# A nanobody against Cmr5: side chains at the interface

The target is the CRISPR type III-B/RAMP module-associated protein Cmr5 from Archaeoglobi, and the binder is a 116-residue nanobody (VHH).

Target sequence: MRMFDKFGKACELLKDIPIAKEEKEGEKKEGEVTKSFLRKVYELLYEAEGKEDYILSVGYMVARKKSRHSVEFYKRLKNIVNSLSGDWDKVREDLRGMLEQVIKIGYIRAELGEDVCKKP

Starting nanobody: EVQLVESGGGQVETGGSLRLSCQASGSISDFDLVAWFRQRPGKEREFVATIVNILNSETYGSSVKGRFTISRDNAKSTVYLQMNSLKPEDTAVYYCYAGNSYTKSWGQGTQVTVSS

In silico complex, binder last:
């Protein structure tokens, strides 16, 4: 039985999605994928009561559809969430691990210009 | 503005160890990450190691993975780089970095020389 590939799925989720810079006064660019956007995606998981609730919560955040990148991110996330089986506790644990990798990859890309998804 | 000052550089023989320190003038816990970079002679500055603060998660460049360990002590506002199994190609000026969306701080660098 194959384990859920948290790192691989995180890399797929962020493939070709630039991590946009944030505004100085703490405001993020509307609709862009920023470090704050990724953090909020991660935080919404702890509030969610099921797969559908989580997908809907992230969907509300992206609903303005003001960025091709945030819409693409959402579509990929929805597909990954829908592909996971088991009760919500198991699905949430798998997603938590993947989203920790998403934050790691995104922050390193944004701050350091390094892409840890590329093999040496 | 947070200032970073590296120390602990010097000469060491191949196979030896060295520990670098980076003292910050203020809190490092407010940054998104802390990191070490190095610049080898005639080369561009390259990534060595980082800690992503919110996850307390370490990431290493492929050339140093397994030999170097990044750590920090938030109470002392200090970032460390433990360097083991040193090779001549590790000879470089090592720079400490701390950054977030608004502030990016670099240290002045400390020289590490690994002799054959």

The site is largely helical. The target's Ile103, Tyr107, Ile108 and Leu112 offer nonpolar surface among charged residues such as Lys35, Lys104 and Glu111. The nanobody's CDR2 lies along this surface, its framework residues Phe37 and Phe47 meet target Leu112, and CDR1 and CDR3 reach target Lys35 and Glu111.

All structures and binding outcomes here are computed predictions, not measurements. Numbering runs sequentially along each chain, without an antibody scheme, and both chains start out with a Lys104. Changes are always to the binder, and each round is built on and compared with the working design, the best so far.

## CDR2 and CDR3 contacts

Round 1 makes Leu55Phe + Tyr102Phe, and the predicted complex is likely tighter than with the starting design. Binder Phe55 keeps the leucine's contacts with target Glu100 and Ile103 and also reaches Tyr42, a natural partner for an aromatic ring. Binder Phe102 rests against target Lys24, where the tyrosine only grazed Glu22 and Glu23. Binder Ile54 loses its packing against target Tyr107, and binder Ser57 its hydrogen bond to target Lys104. Neither change can be credited alone, and both enter the working design.

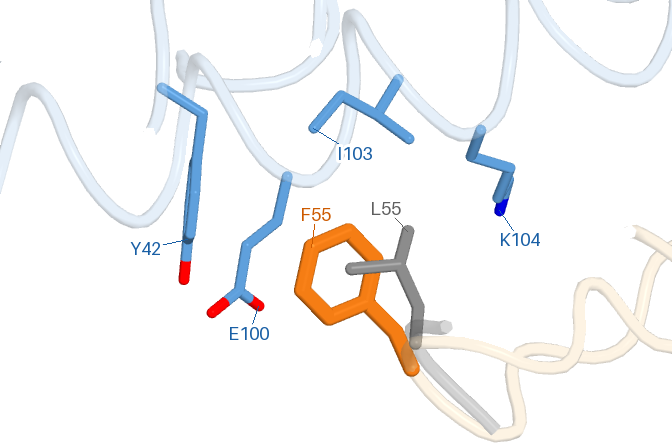
Leu55Phe, with the old side chain in gray, the new one in orange, and target Tyr42, Glu100, Ile103 and Lys104 in blue. Each close-up shows one of several predicted models, with close polar atoms joined by dashes; the text goes by what most predictions agree on, which may be fewer bonds.

Round 2 evaluates Val52Trp + Thr59Glu + Ser101Tyr + Lys104Val, and the predicted effect on binding is strongly unfavorable. The variant cannot be placed reliably, so only the old contacts offer clues. It removes the serine that hydrogen-bonds to target Lys35 and the lysine that pairs with target Glu111, and brings bulk and charge beside target Ile108. Any of these could contribute, and none is kept.

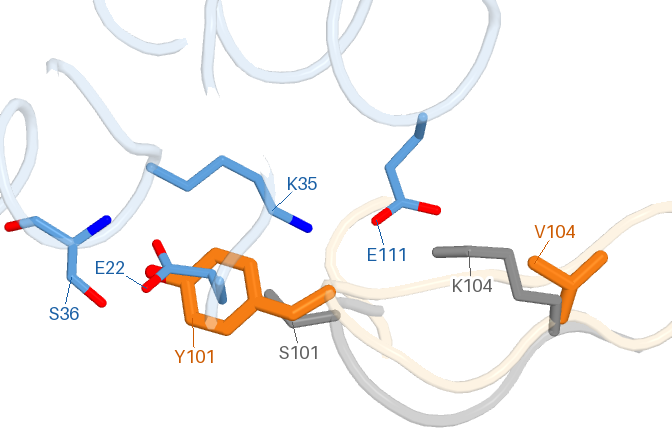
Ser101Tyr + Lys104Val overlaid on the earlier design's pose, with target Glu22, Lys35, Ser36 and Glu111.

In round 3, Val52Ile + Tyr97His + Asn100Arg + Lys104Asn has far lower predicted affinity than the working design and is dropped. No dependable binding mode emerges. Binder Tyr97 and Lys104 normally give target Glu111 a hydrogen bond and a salt bridge, so replacing both may leave that carboxylate poorly partnered.

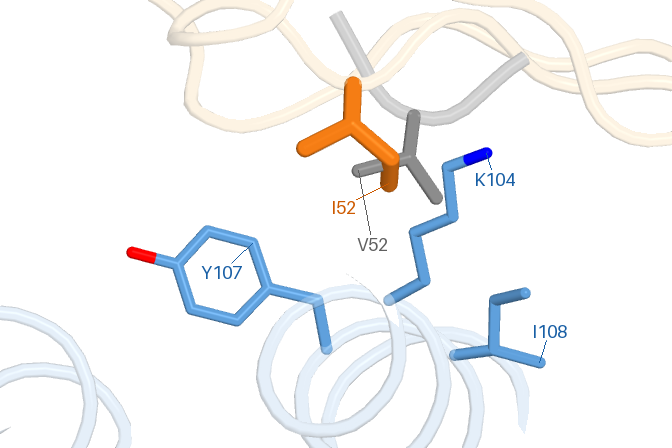
Val52Ile beside target Lys104, Tyr107 and Ile108.

Given Val52Leu alone in round 4, the model expects diminished binding. The valine sits against target Lys104, Tyr107 and Ile108, while the longer leucine trades Ile108 for Ile103. Binder Leu33 also comes away from target Ile108. Poorer cover of that nonpolar side chain may be the cost in this setting, and the valine stays.

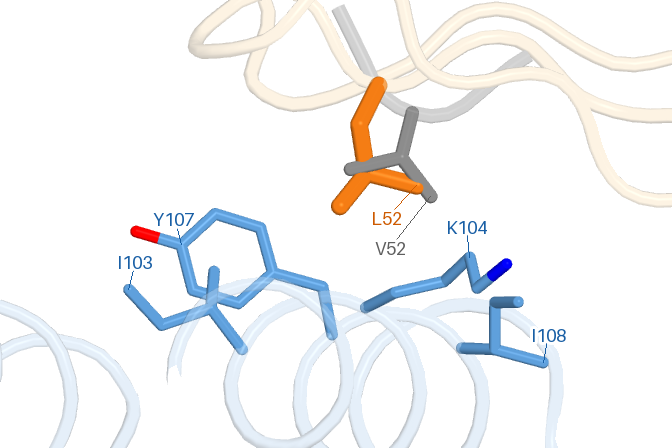
Val52Leu with target Ile103, Lys104, Tyr107 and Ile108.

The round 5 variant, Val52Ile + Phe55Leu, is expected to bind less tightly than the working design. Binder Leu55 holds the ring's partners and adds target Lys104, and binder Ile54 gains target Ile103. However, binder positions 52 and 33 again lose target Ile108. The echo of round 4 is suggestive, though the two changes are not separated. Neither is kept.

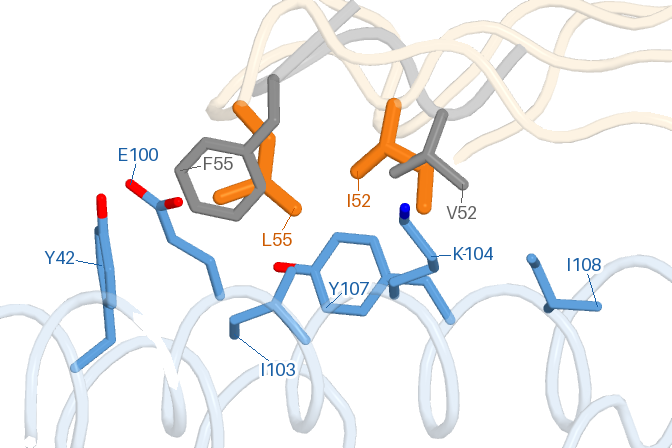
Val52Ile + Phe55Leu among target Tyr42, Glu100, Ile103, Lys104, Tyr107 and Ile108.

With Thr50Ser + Ile54Leu + Gly99Val + Phe102Leu in round 6, the modelled complex is likely much looser, and the set is discarded. Its geometry is too uncertain to read. Serine lacks a methyl group of the threonine that lies against target Ile108 and Leu112, and valine adds bulk near target Glu111, but these are only candidate causes.

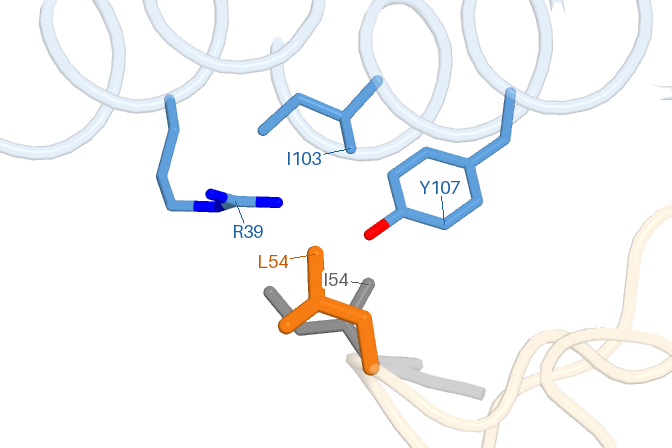
Ile54Leu near target Arg39, Ile103 and Tyr107.

Round 7 tests Phe55Val, and the computed call is neutral. Valine gives up target Tyr42 but still meets Glu100 and Ile103. Meanwhile binder Ile54 regains target Tyr107, and binder Ser57 its hydrogen bond to target Lys104. These recoveries may offset the lost ring, which appears dispensable. The working design keeps Phe55.

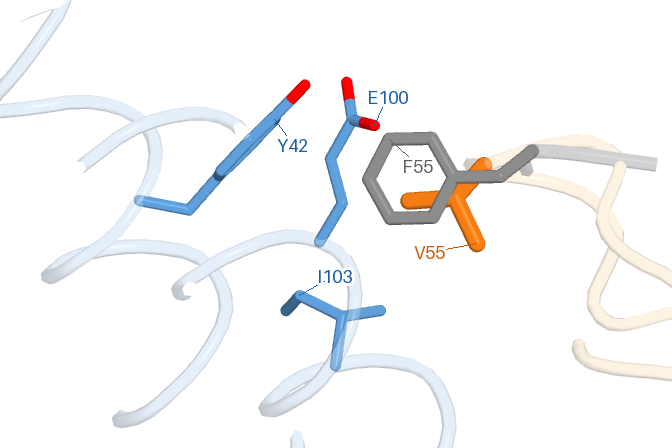
Phe55Val with target Tyr42, Glu100 and Ile103.

## Around target Lys35 and Lys104

In round 8, Ser101Ala has lower predicted affinity than the working design. Alanine still touches target Glu22 but has no hydroxyl to hydrogen-bond with target Lys35. A regained bond from binder Ser57 to target Lys104 does not make up the difference. This suggests that Lys35 benefits from a polar partner here, and the serine stays.

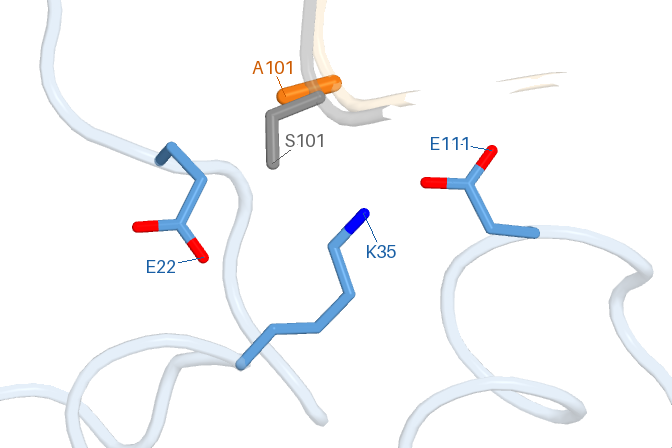
Ser101Ala beside target Glu22, Lys35 and Glu111.

Given Thr59Ala in round 9, the model expects improved binding. The threonine lies against target Ile108, whereas alanine only brushes Lys104, Ile108 and Val116. Target Lys104 now gains packing from binder Ser57 and a hydrogen bond from the backbone of binder Glu58, so the smaller residue may let this stretch settle closer. Binder Leu33 loses target Ile108 here too, showing that this loss need not be harmful overall. Ala59 is carried forward.

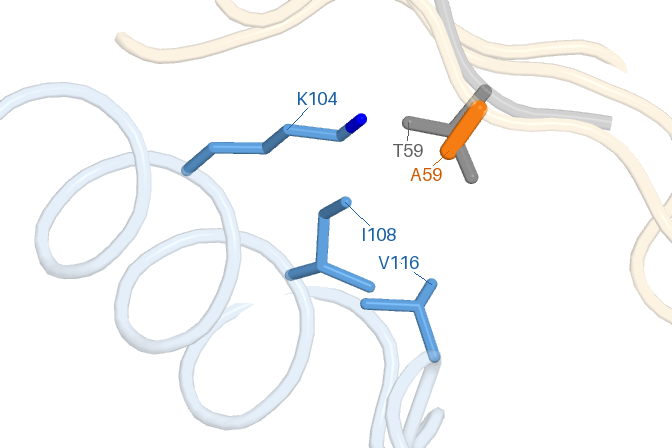
Thr59Ala with target Lys104, Ile108 and Val116.

The round 10 variant, Val52Ile + Ile54Met + Phe55Leu + Phe102Tyr, should by prediction bind less tightly than the working design. Binder Met54 spreads over target Arg39, Tyr42, Ile103 and Tyr107, where isoleucine made only glancing contact, and binder Tyr102 meets target Lys24. Against that, binder position 52 loses target Ile108 and position 55 loses target Tyr42. The methionine's broader reach does not carry the set, which is dropped.

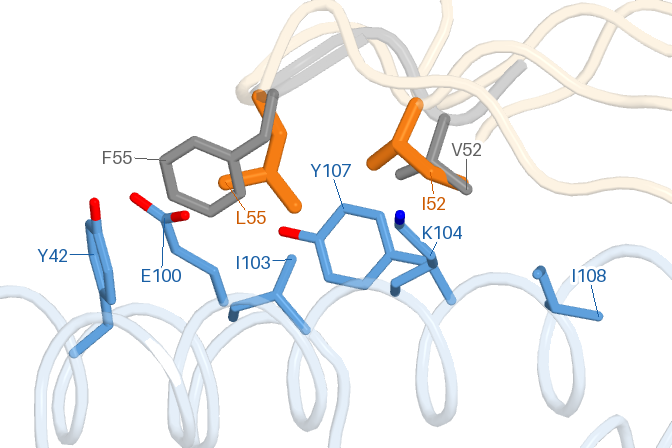
Val52Ile + Phe55Leu against target Tyr42, Glu100, Ile103, Lys104, Tyr107 and Ile108.

With Asp32Ile + Ser57Trp + Asn100Met + Ser101Lys in round 11, the predicted complex is likely far looser, and the working design stands. The model finds no convincing placement. Target Lys35 would lose its salt bridge to binder Asp32 and its hydrogen bond to binder Ser101, and would face another lysine. That is a plausible cause, as is crowding by tryptophan near target Lys104.

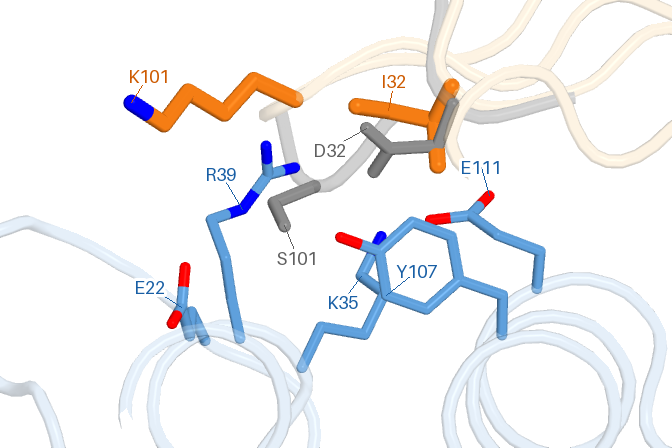
Asp32Ile + Ser101Lys overlaid on the earlier design's pose, with target Glu22, Lys35, Arg39, Tyr107 and Glu111.

Round 12 evaluates Phe55Leu + Ala59Glu + Gly99Lys + Phe102Asn, and the computed call is strongly unfavorable. New contacts cannot be assigned with confidence. Long, charged side chains replace very small ones near target Ile108 and Glu111, and they may not fit. Nothing is carried forward.

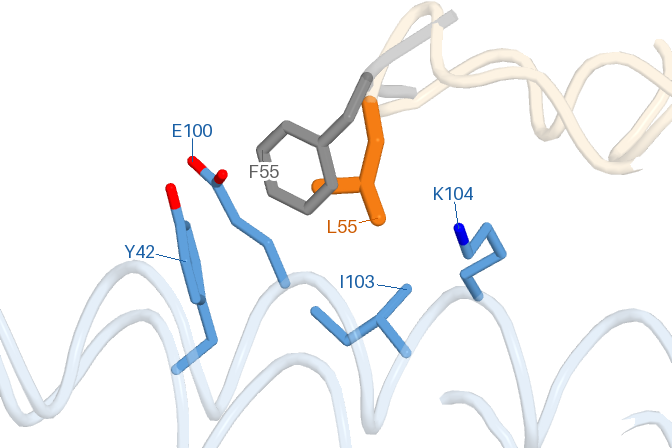
Phe55Leu with target Tyr42, Glu100, Ile103 and Lys104.

## Around target Lys21, Glu22 and Glu111

In round 13, Ser101Asp has predicted affinity similar to the working design's. Aspartate turns the hydrogen bond with target Lys35 into a salt bridge, bonds to the backbone of target Glu22, and makes a backbone hydrogen bond with target Glu111. It also puts negative charge near both glutamates, which may cancel the gains. The change is not adopted in this round.

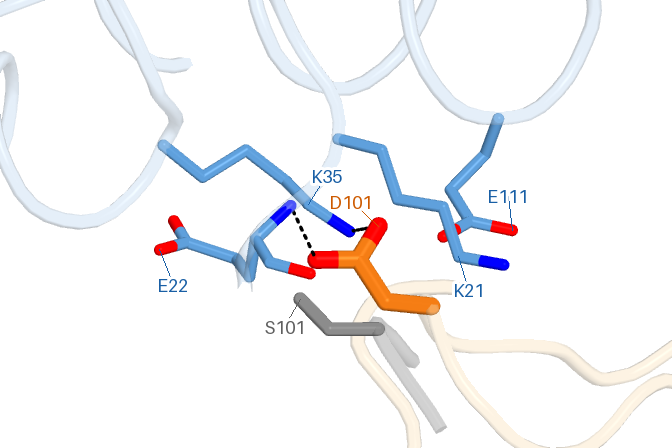
Ser101Asp among target Lys21, Glu22, Lys35 and Glu111.

Given Val52Leu + Asn100Lys + Ser101Asp + Lys104Gln in round 14, the model expects improved binding. Binder Asp101 again pairs with target Lys35 and now engages Lys21 as well. Binder Lys100 makes a backbone hydrogen bond to target Glu111, which the asparagine hardly reached. Binder Gln104 gives up the salt bridge to that glutamate, and binder Tyr97 shifts its hydrogen bond to the glutamate's backbone. In CDR2, Leu52 loses target Ile108 while Ile54 settles onto target Ile103 and Tyr107.

Tried singly, Val52Leu was predicted to hurt and Ser101Asp to be neutral, so the gain seems to need the other changes or the combination. Perhaps binder Lys100 tempers the local negative charge. All four enter the working design.

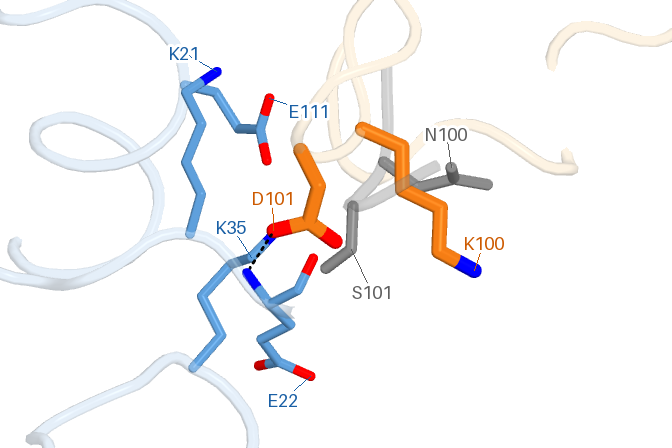
Asn100Lys + Ser101Asp with target Lys21, Glu22, Lys35 and Glu111.

The round 15 variant, Asp32Trp + Ile54Val + Lys100Glu + Gln104Asp, is expected to bind far less tightly and is set aside. It has no trustworthy modelled arrangement. It removes a salt bridge to target Lys35 and adds acidic residues to a loop already close to target Glu22 and Glu111, so repulsion is a reasonable guess, alongside the tryptophan's bulk.

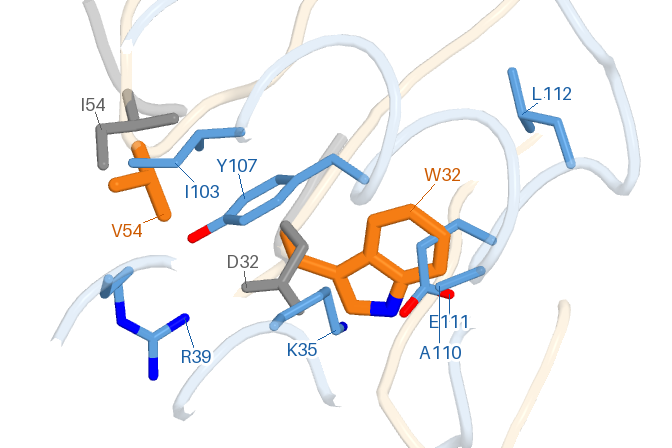
Asp32Trp + Ile54Val overlaid on the earlier design's pose, with target residues including Lys35, Arg39, Ile103, Tyr107 and Glu111.

With Leu52Ile + Ala59Arg + Tyr97Gly + Asp101Glu in round 16, the modelled complex is likely much looser, and the changes are dropped. Its orientation is unresolved. Glycine deletes the tyrosine that covers target Leu112 and bonds to the backbone of Glu111, and arginine puts bulk where trimming helped. The individual contributions are unknown.

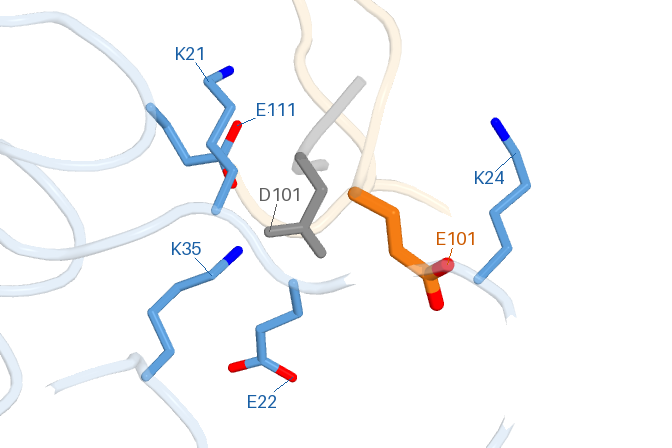
Asp101Glu overlaid on the earlier design's pose, with target Lys21, Glu22, Lys24, Lys35 and Glu111.

## The whole interface

The best design overall comes from round 14 and carries Val52Leu + Phe55 from Leu55Phe + Thr59Ala + Asn100Lys + Ser101Asp + Tyr102Phe + Lys104Gln. It is predicted to bind far better than the start, with moderate confidence in the modelled interface.

Final nanobody: EVQLVESGGGQVETGGSLRLSCQASGSISDFDLVAWFRQRPGKEREFVATILNIFNSEAYGSSVKGRFTISRDNAKSTVYLQMNSLKPEDTAVYYCYAGKDFTQSWGQGTQVTVSS

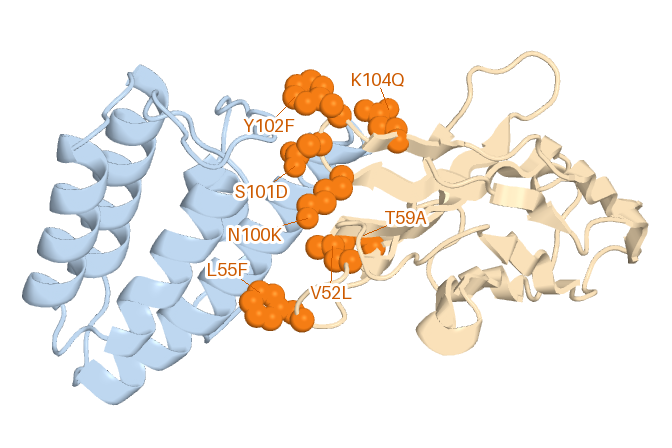
The final complex, with the target in pale blue, the binder in pale orange, and side chains that differ from the start as orange spheres.

## What Cmr5 wants from a binder

The predictions favor nonpolar cover for the target's helical surface. Binder Leu33, Ala35, Phe37, Phe47, Thr50 and Tyr97 surround target Leu112 in both the starting and final designs, though none is tested alone. Aliphatic residues at binder positions 52 and 54 meet target Ile103, Lys104 and Tyr107, with valine preferred to leucine at 52 in the only direct comparison. Binder position 55 takes phenylalanine or valine about equally well, and 59 favors a small alanine.

At the polar edge, the predictions favor oxygen-bearing partners for target Lys35: binder Asp32, and serine or aspartate at 101. Target Glu111 is held by hydrogen bonds from binder positions 97, 100 and 101, and in that setting the salt bridge from binder position 104 can go.

Avoid leaving target Lys35 without a polar partner at binder position 101. On the weaker evidence of combined changes, also avoid bulky hydrophobic residues at binder position 32, long charged ones at 59, replacing Tyr97 or Gly99, and further acidic residues in CDR3 near target Glu22 and Glu111.